Biochemist: The target is bacterial ribose 5-phosphate isomerase B: MRVAIGADHAGFALKRELAAYVRSLNHEVLDLGTHTEDPVDYTDYAEAAGRAILEGRSERGLLICGSGVGACVAANKLPGIRAGLCHDPYSARQGVEHDDMNVLVLGARVIGPALAQELVRIYLQASFSREERHRRRLEKVKALEKRFSPSSTLLTVER

The starting design is a 63-residue minibinder: GERADRIRFYRNALANARRGARQLDRELERARGADKKYQEYLRYEREDVAQSIRYFERKLAEQ

Predicted complex (target, then binder):
Amino acid sequence: MRVAIGADHAGFALKRELAAYVRSLNHEVLDLGTHTEDPVDYTDYAEAAGRAILEGRSERGLLICGSGVGACVAANKLPGIRAGLCHDPYSARQGVEHDDMNVLVLGARVIGPALAQELVRIYLQASFSREERHRRRLEKVKALEKRFSPSSTLLTVER
Amino acid sequence: GERADRIRFYRNALANARRGARQLDRELERARGADKKYQEYLRYEREDVAQSIRYFERKLAEQ
């Protein structure tokens, strides 16, 4: 599948390893950066990865930062992005199968490259189950997201 | 606004990718005579950075 990858400077080294690993699994990589060790803002790369998915350039995303927490929060601000911070095989698989997770987030300061590769493999191999109970819950998540879109409460509360 | 922030991001990302490409060109030069698999790995990465440069150039043109 087509995979968008983003990282800040804390995730740069792990991103290079994971990009190569994802290619070795016969997936296409769009490596959005960062491409150096210079300090950057993780929010920019979370947005870039999310936009690549929403525009149809990529099917899933992978974000690597220090802890991953901020990148996960930022990615979830884009309507249609379902990001999960997953450092165990159960969450990385279930997030896709049950919740249609389309962005995996990892903390380069939390896990090493061997576990990170395993989680990425599991995440990319998993597919949304399409079972009625999971579809119904997903539709409720989408409805919640729509209720709080920019054309709603935030615009009317102003500002 | 949002458009200006987007343009600033894509310009910064493009500059970052171009710096990364220059770093990889230097790494490739230092890797001459090294393990063939390692050299091939670096060439693949360099191609990915070139793709990233083209992607950001396209995004800027779309603004």

Where do they meet?

Structural biologist: All structures and binding effects here are computed, not measured. Two binder helices cover a target surface of helices, a short strand and loops. Leu30, Leu32 and His35 lie near its middle, surrounded by charged residues such as Arg16, Asp44 and Arg51.

Biochemist: In the binder's first helix, Ala17 rests on target His35 and Arg19 pairs with target Asp38. Would Ala17→Val/Arg19→Val be predicted to bind weaker than the starting design, or stronger?

Structural biologist: Much weaker, by prediction. Neither valine keeps a steady contact, and binder Ser52 loses its hydrogen bond to target His35. Crowding or the lost salt bridge could be responsible.

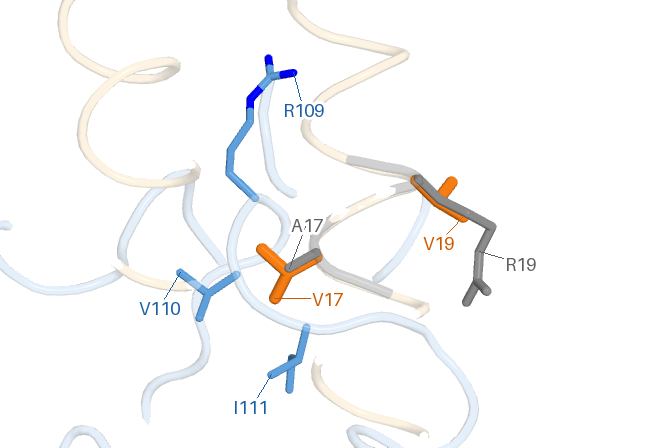
Ala17→Val/Arg19→Val near target Arg109, Val110 and Ile111, with the old binder laid onto the new pose; old side chains are gray, new ones orange and target residues blue. These views use one predicted model apiece and draw its polar contacts as dashes; the text goes by what most predictions agree on, which may be fewer bonds.

Biochemist: Binder Gln23 lies against target Thr36. Does Gln23→Phe help or hurt?

Structural biologist: It hurts predicted binding. The phenylalanine finds no steady partner, perhaps because this polar edge offers a large ring little cover.

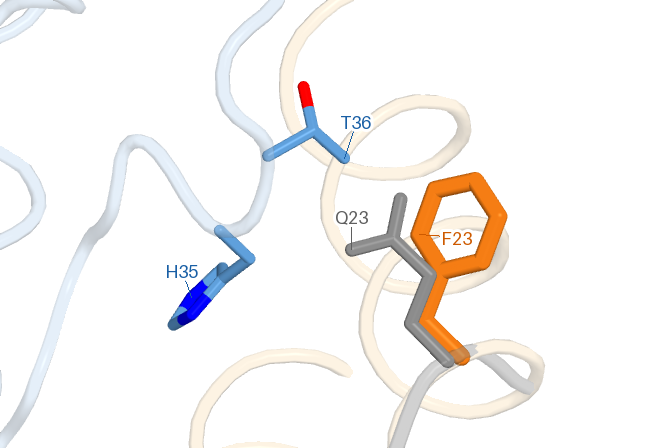
Gln23→Phe beside target His35 and Thr36.

Biochemist: Binder Gly20 just grazes target His35 and Thr36. Is Gly20→Glu expected to strengthen the hold?

Structural biologist: No, predicted binding gets far weaker, and no reliable pose emerges. The helix probably passes too close to that loop to fit a glutamate.

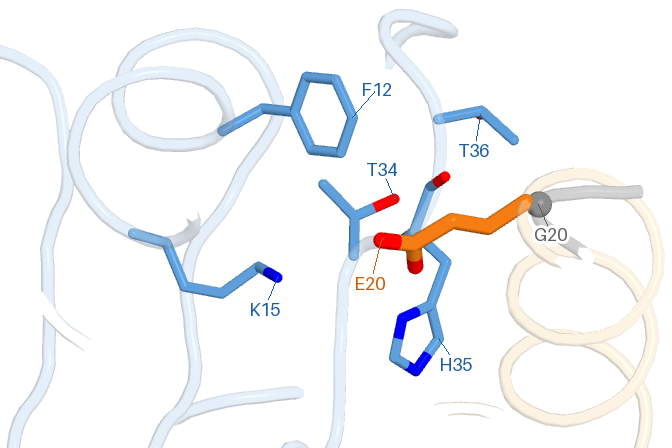
Gly20→Glu, laid onto the earlier pose, near target Thr34, His35 and Thr36.

Biochemist: Binder Phe9 sits on target Asp44 and Ala48, while Arg58, in the second helix, faces the like charge of target Arg57. Say whether Phe9→Met/Arg58→Met hurts or helps.

Structural biologist: It helps in the predictions and becomes the current lead. Met9 keeps both contacts and adds target Glu47, and binder Asn12 gains a hydrogen bond to target Asp44. Met58 has no steady partner. A more pliable fit and relief of repulsion are both plausible, but cannot be separated here.

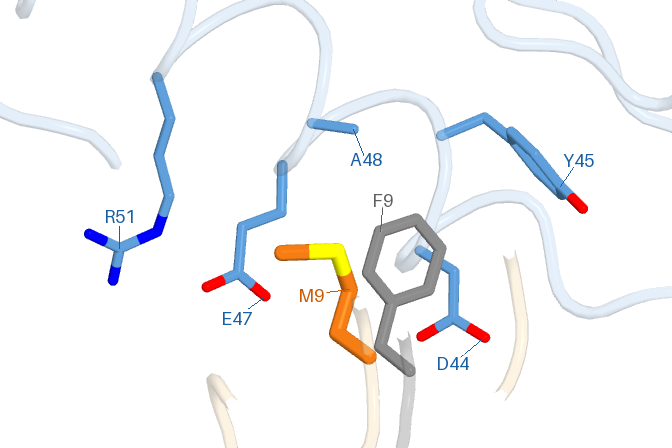
Phe9→Met among target Asp44, Glu47 and Ala48.

Biochemist: Binder Gln23 now only brushes target Thr36 and Asp38, and Tyr55 covers target Leu30 and Leu32. Is Gln23→Ser/Tyr55→Arg neutral?

Structural biologist: No, it is predicted to be highly detrimental, with no dependable pose. I suspect position 55, where a charge replaces a ring over two leucines, though the serine may contribute.

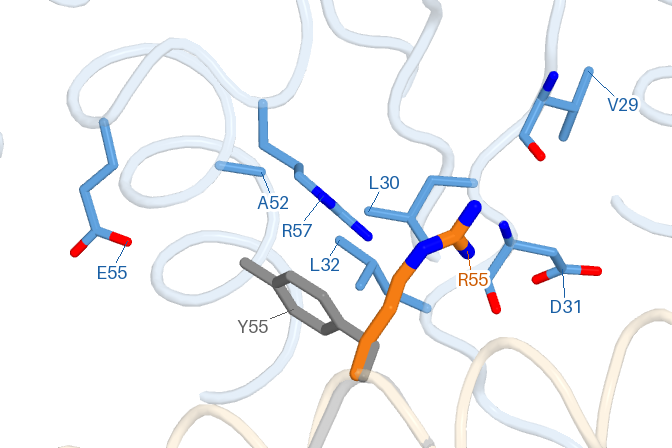
Tyr55→Arg, laid onto the earlier pose, near target Leu30, Leu32 and Arg57.

Biochemist: Binder Asn16 hydrogen-bonds to target Thr34, Thr36 and the His35 backbone. Would Asn16→His/Tyr55→Trp, which also replaces that ring over the leucines, be predicted to bind weaker than the current lead, or stronger?

Structural biologist: Weaker, the predictions say. His16 touches target Val40 but makes none of those hydrogen bonds. Trp55 meets target Leu30, Ala52 and Arg57 but leaves Leu32. Either loss could explain it.

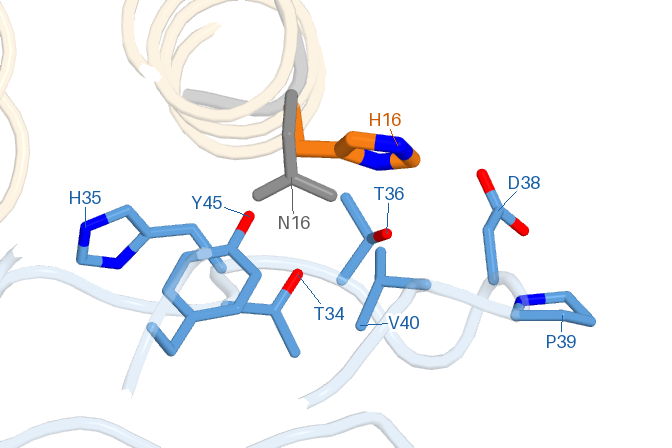
Asn16→His near target Thr34, His35, Thr36 and Val40.

Biochemist: Binder Met9 touches target Asp44, Glu47 and Ala48, and Lys59 pairs with target Glu55. Does Met9→Tyr/Lys59→Ile help or hurt?

Structural biologist: It hurts badly in the predictions. Tyr9 misses Glu47, and binder Asn12 loses its bond to target Asp44. Ile59 trades the salt bridge for contact with target Arg57. Binder Glu62 gains a bridge to that arginine, apparently too little compensation.

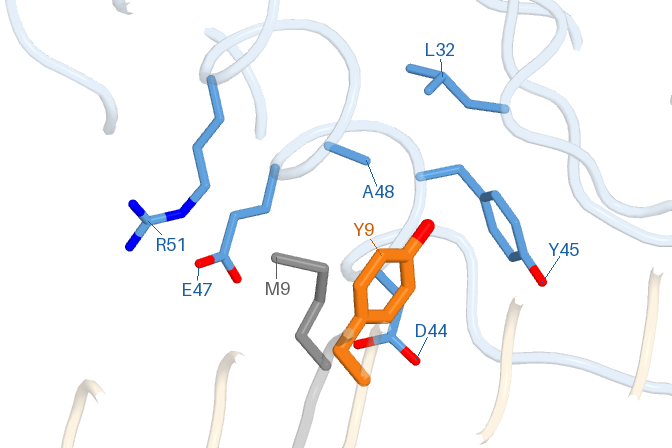
Met9→Tyr near target Asp44, Glu47 and Ala48.

Biochemist: Met9→Asp/Val49→Trp changes that same methionine and the binder valine lying on target His35. Does it strengthen the modelled hold?

Structural biologist: No, predicted binding gets much weaker, without a convincing pose. Aspartate would face two target acids, and tryptophan may not fit against the histidine.

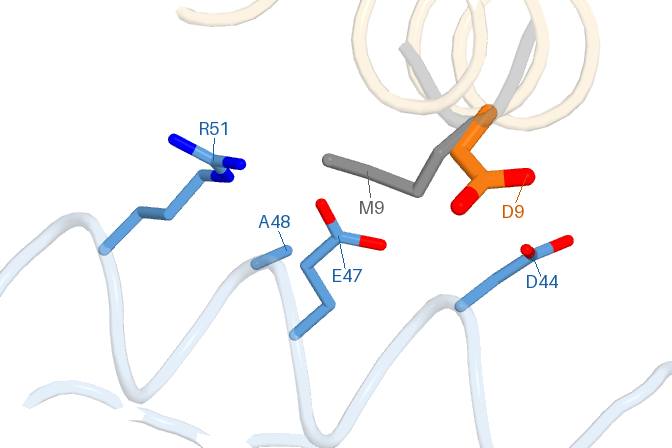
Met9→Asp, laid onto the earlier pose, near target Asp44 and Glu47.

Biochemist: Binder Glu2 pairs with target Arg51 near Glu47, and binder Arg6 leans on Arg51 despite their like charges. Say whether Glu2→Tyr/Arg6→Tyr hurts or helps.

Structural biologist: It is predicted to hurt severely, leaving the pose uncertain. Removing the repulsions apparently cannot offset losing the salt bridge or putting two rings on this charged patch.

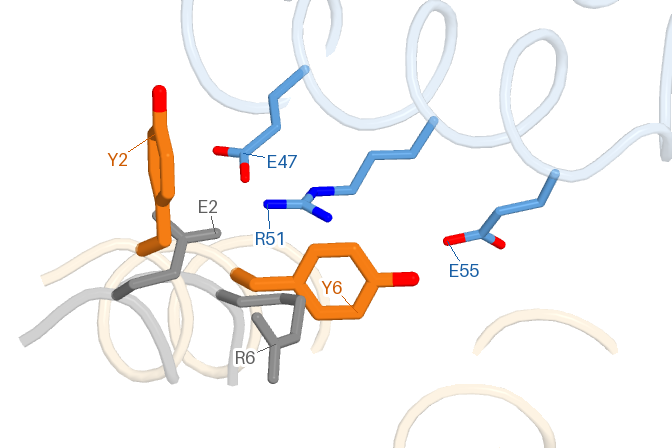
Glu2→Tyr/Arg6→Tyr, laid onto the earlier pose, near target Glu47, Arg51 and Glu55.

Biochemist: Is Ala17→Leu alone neutral, at the binder alanine resting on target His35?

Structural biologist: No, it is very detrimental in the predictions, and no credible pose remains. Together with the earlier valine variant, this suggests room for only a small side chain.

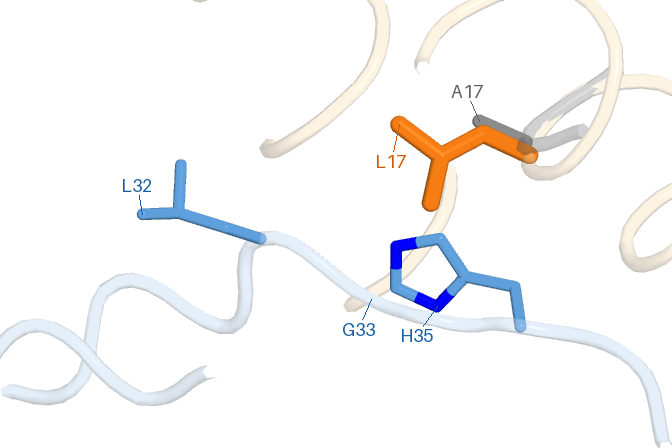
Ala17→Leu, laid onto the earlier pose, near target Leu32, Gly33 and His35.

Biochemist: Binder Glu45 lies against target Arg16 and forms a salt bridge with it. Would Glu45→Gln be expected to bind weaker or stronger?

Structural biologist: Stronger, as modelled, and it becomes the current lead. Glutamine keeps the packing and hydrogen-bonds to Arg16 instead. The contacts don't fully explain the gain, though a charge may be costly to bury here.

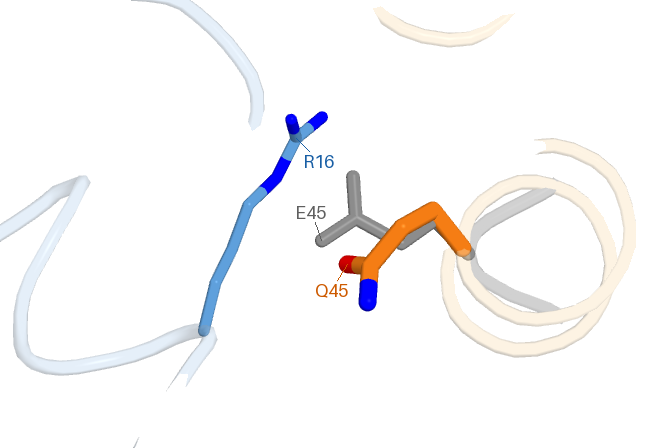
Glu45→Gln beside target Arg16.

Biochemist: Binder Asp5 has no steady partner, and Met9 still touches target Asp44, Glu47 and Ala48. Does Asp5→Glu/Met9→Phe help or hurt?

Structural biologist: It hurts predicted binding. Glu5 also touches nothing steadily. Phe9 exchanges target Glu47 for Tyr45, and binder Asn12 again loses its bond to target Asp44. That points toward methionine fitting better than a ring, without isolating it.

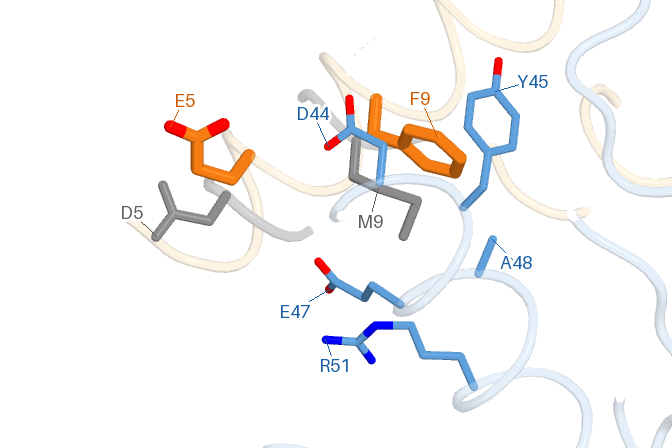
Asp5→Glu/Met9→Phe near target Asp44, Tyr45, Glu47 and Ala48.

Biochemist: Binder Ser52 touches target His35 and hydrogen-bonds to it and to the Asp31 backbone. Is Ser52→Ala expected to strengthen the hold?

Structural biologist: No, predicted binding stays roughly where it was, so serine remains. Alanine loses both bonds but still touches His35. Perhaps those bonds only repay the cost of stripping water from the hydroxyl.

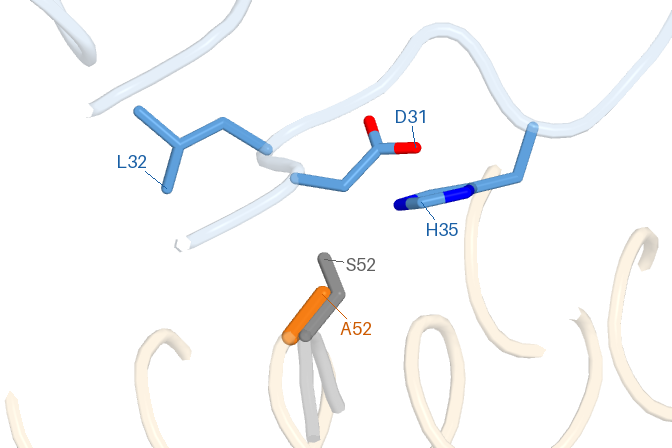
Ser52→Ala beside target Asp31, Leu32 and His35.

Biochemist: Binder Asn16 bonds to the target's Thr34–Thr36 loop, and Tyr55 covers target Leu30, Leu32 and Arg57. Say whether Asn16→Leu/Tyr55→Met hurts or helps.

Structural biologist: It hurts greatly in the predictions, and the binder has no settled pose. Leucine's side chain cannot hydrogen-bond, and methionine lacks the ring's flat face. Both may matter.

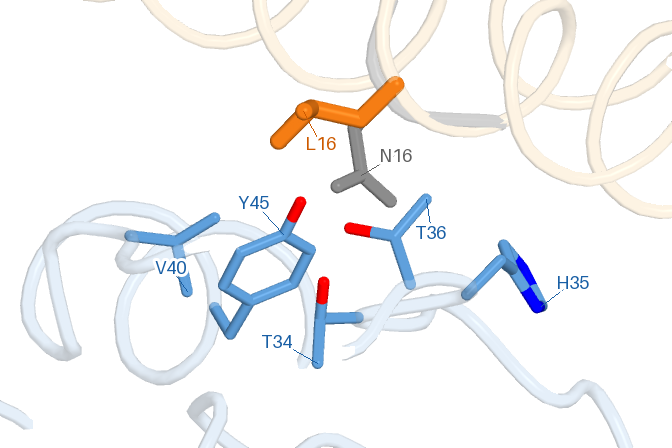
Asn16→Leu, laid onto the earlier pose, near target Thr34, His35 and Thr36.

Biochemist: Binder Asn12 hydrogen-bonds to target Asp44. Binder Asp48 pairs with target Arg23 but sits near target Asp31. Is Asn12→Arg/Asp48→Asn neutral?

Structural biologist: No, it is predicted to be beneficial and becomes the current lead. Arg12 forms a salt bridge with Asp44, while Asn48 gives up Arg23 and settles against Asp31 without repulsion. Both plausibly suit these target acids, so neither gets sole credit.

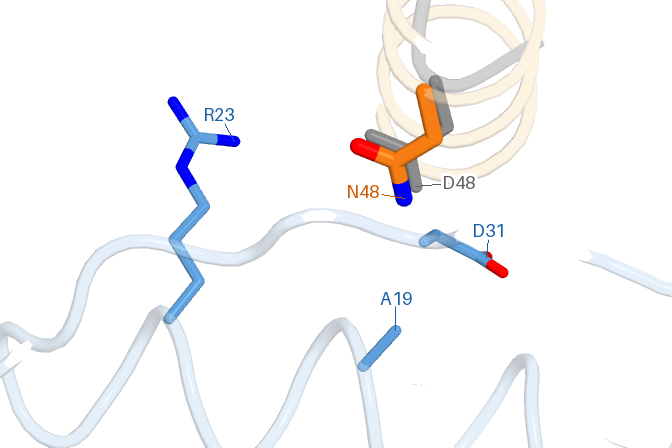
Asp48→Asn near target Ala19, Arg23 and Asp31.

Biochemist: Binder Tyr44 lies on target Ala19, Ala20 and Arg23, hydrogen-bonding to the Ala19 backbone. Would Tyr44→Trp/Tyr55→Asp, which also changes the ring over the target leucines, be predicted to bind weaker or stronger?

Structural biologist: Far weaker, as computed, with no trustworthy pose. Tryptophan is bulkier and lacks the hydroxyl, while aspartate offers leucines little. Either could be the cause.

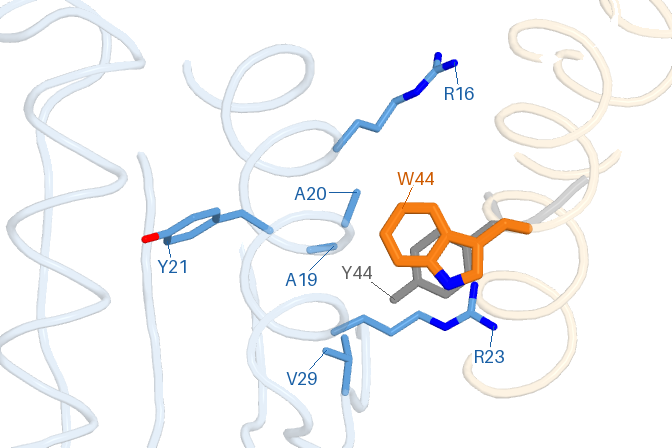
Tyr44→Trp, laid onto the earlier pose, near target Ala19, Ala20 and Arg23.

Biochemist: Binder Glu27 forms a salt bridge with target Arg16. Does Glu27→Asp help or hurt?

Structural biologist: Neither, by prediction, so glutamate stays. The shorter acid makes no steady contact, suggesting that this bridge contributes little.

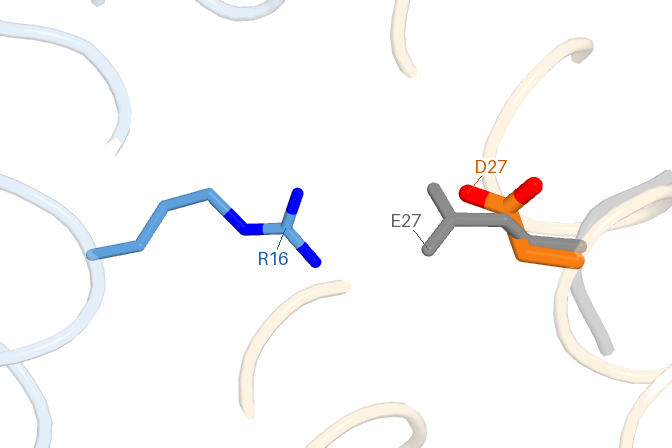
Glu27→Asp near target Arg16.

Biochemist: Binder Arg19 pairs with target Asp38, and Met58 now touches target Arg57. Does Arg19→Tyr/Met58→Arg strengthen the modelled hold?

Structural biologist: No, predicted binding is about the same, and the current lead stands. Tyr19 lies against target Thr36, and Arg58 has no steady partner. Both positions seem tolerant, unless their effects cancel. That also shifts suspicion toward position 17 in the double-valine variant.

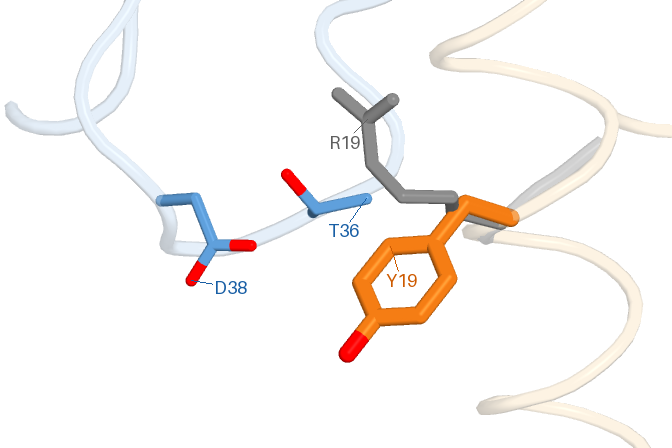
Arg19→Tyr near target Thr36 and Asp38.

Biochemist: Binder Met9 sits on target Asp44, Glu47 and Ala48, while Gln45 lies against target Arg16 and bonds to its backbone. Say whether Met9→Trp/Gln45→Ser hurts or helps.

Structural biologist: It is predicted to hurt substantially. Trp9 leaves target Asp44 and reaches Arg51, while Ser45 abandons target Arg16 to bond with Asp31. Binder Tyr44 also loses its bond to target Ala19, so the fit may be disturbed along both helices.

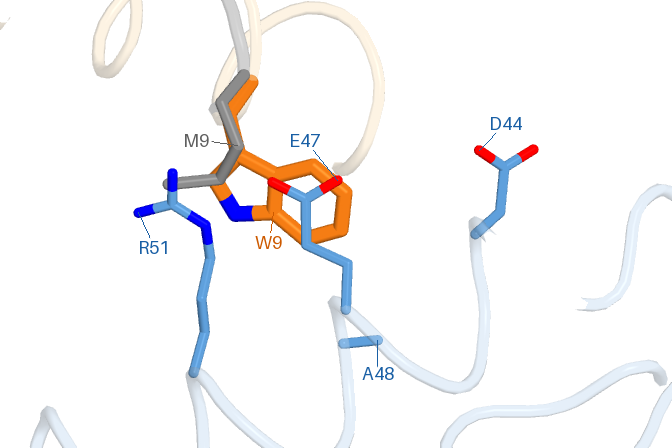
Met9→Trp near target Asp44, Glu47, Ala48 and Arg51, with the old binder laid onto the new pose.

Biochemist: Which design comes out best overall?

Structural biologist: The one carrying Phe9→Met/Asn12→Arg/Glu45→Gln/Asp48→Asn/Arg58→Met. It has a confidently modelled interface and is predicted to bind far better than the starting design. Its sequence is: GERADRIRMYRRALANARRGARQLDRELERARGADKKYQEYLRYQRENVAQSIRYFEMKLAEQ

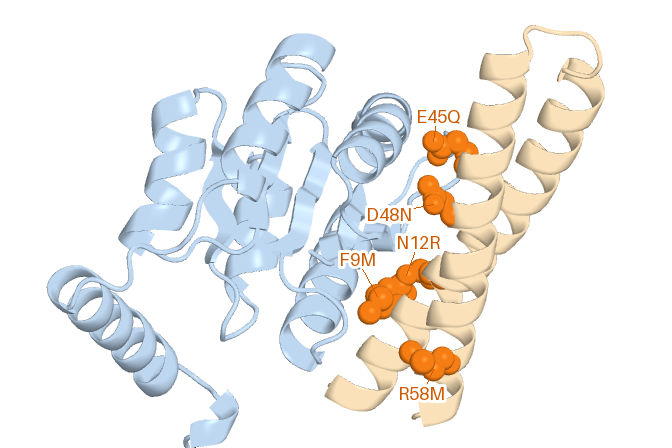
The final complex, with the target pale blue, the binder pale orange and side chains that differ from the start as orange spheres.

Biochemist: So what does this target want from a binder?

Structural biologist: The predictions favor a close fit around the target's His35 loop, with binder Gly20 and Ala17 staying small and Asn16 supplying hydrogen bonds. They favor Tyr55 over the target leucines, Tyr44 on the target helix, and flexible Met9 by target Ala48, although that evidence comes from paired mutations.

Among polar contacts, they favor binder Arg12 facing target Asp44, neutral amides at binder positions 45 and 48, and keeping Glu2 and Arg6 by target Arg51. Binder positions 19, 27, 52 and 58 tolerate the conservative or compensating changes discussed.

The predictions argue against bulk at binder positions 17 and 20, rings at 9 and 23, and charge over the leucines. They also suggest judging each salt bridge by its surroundings, since two were given up as predicted binding improved.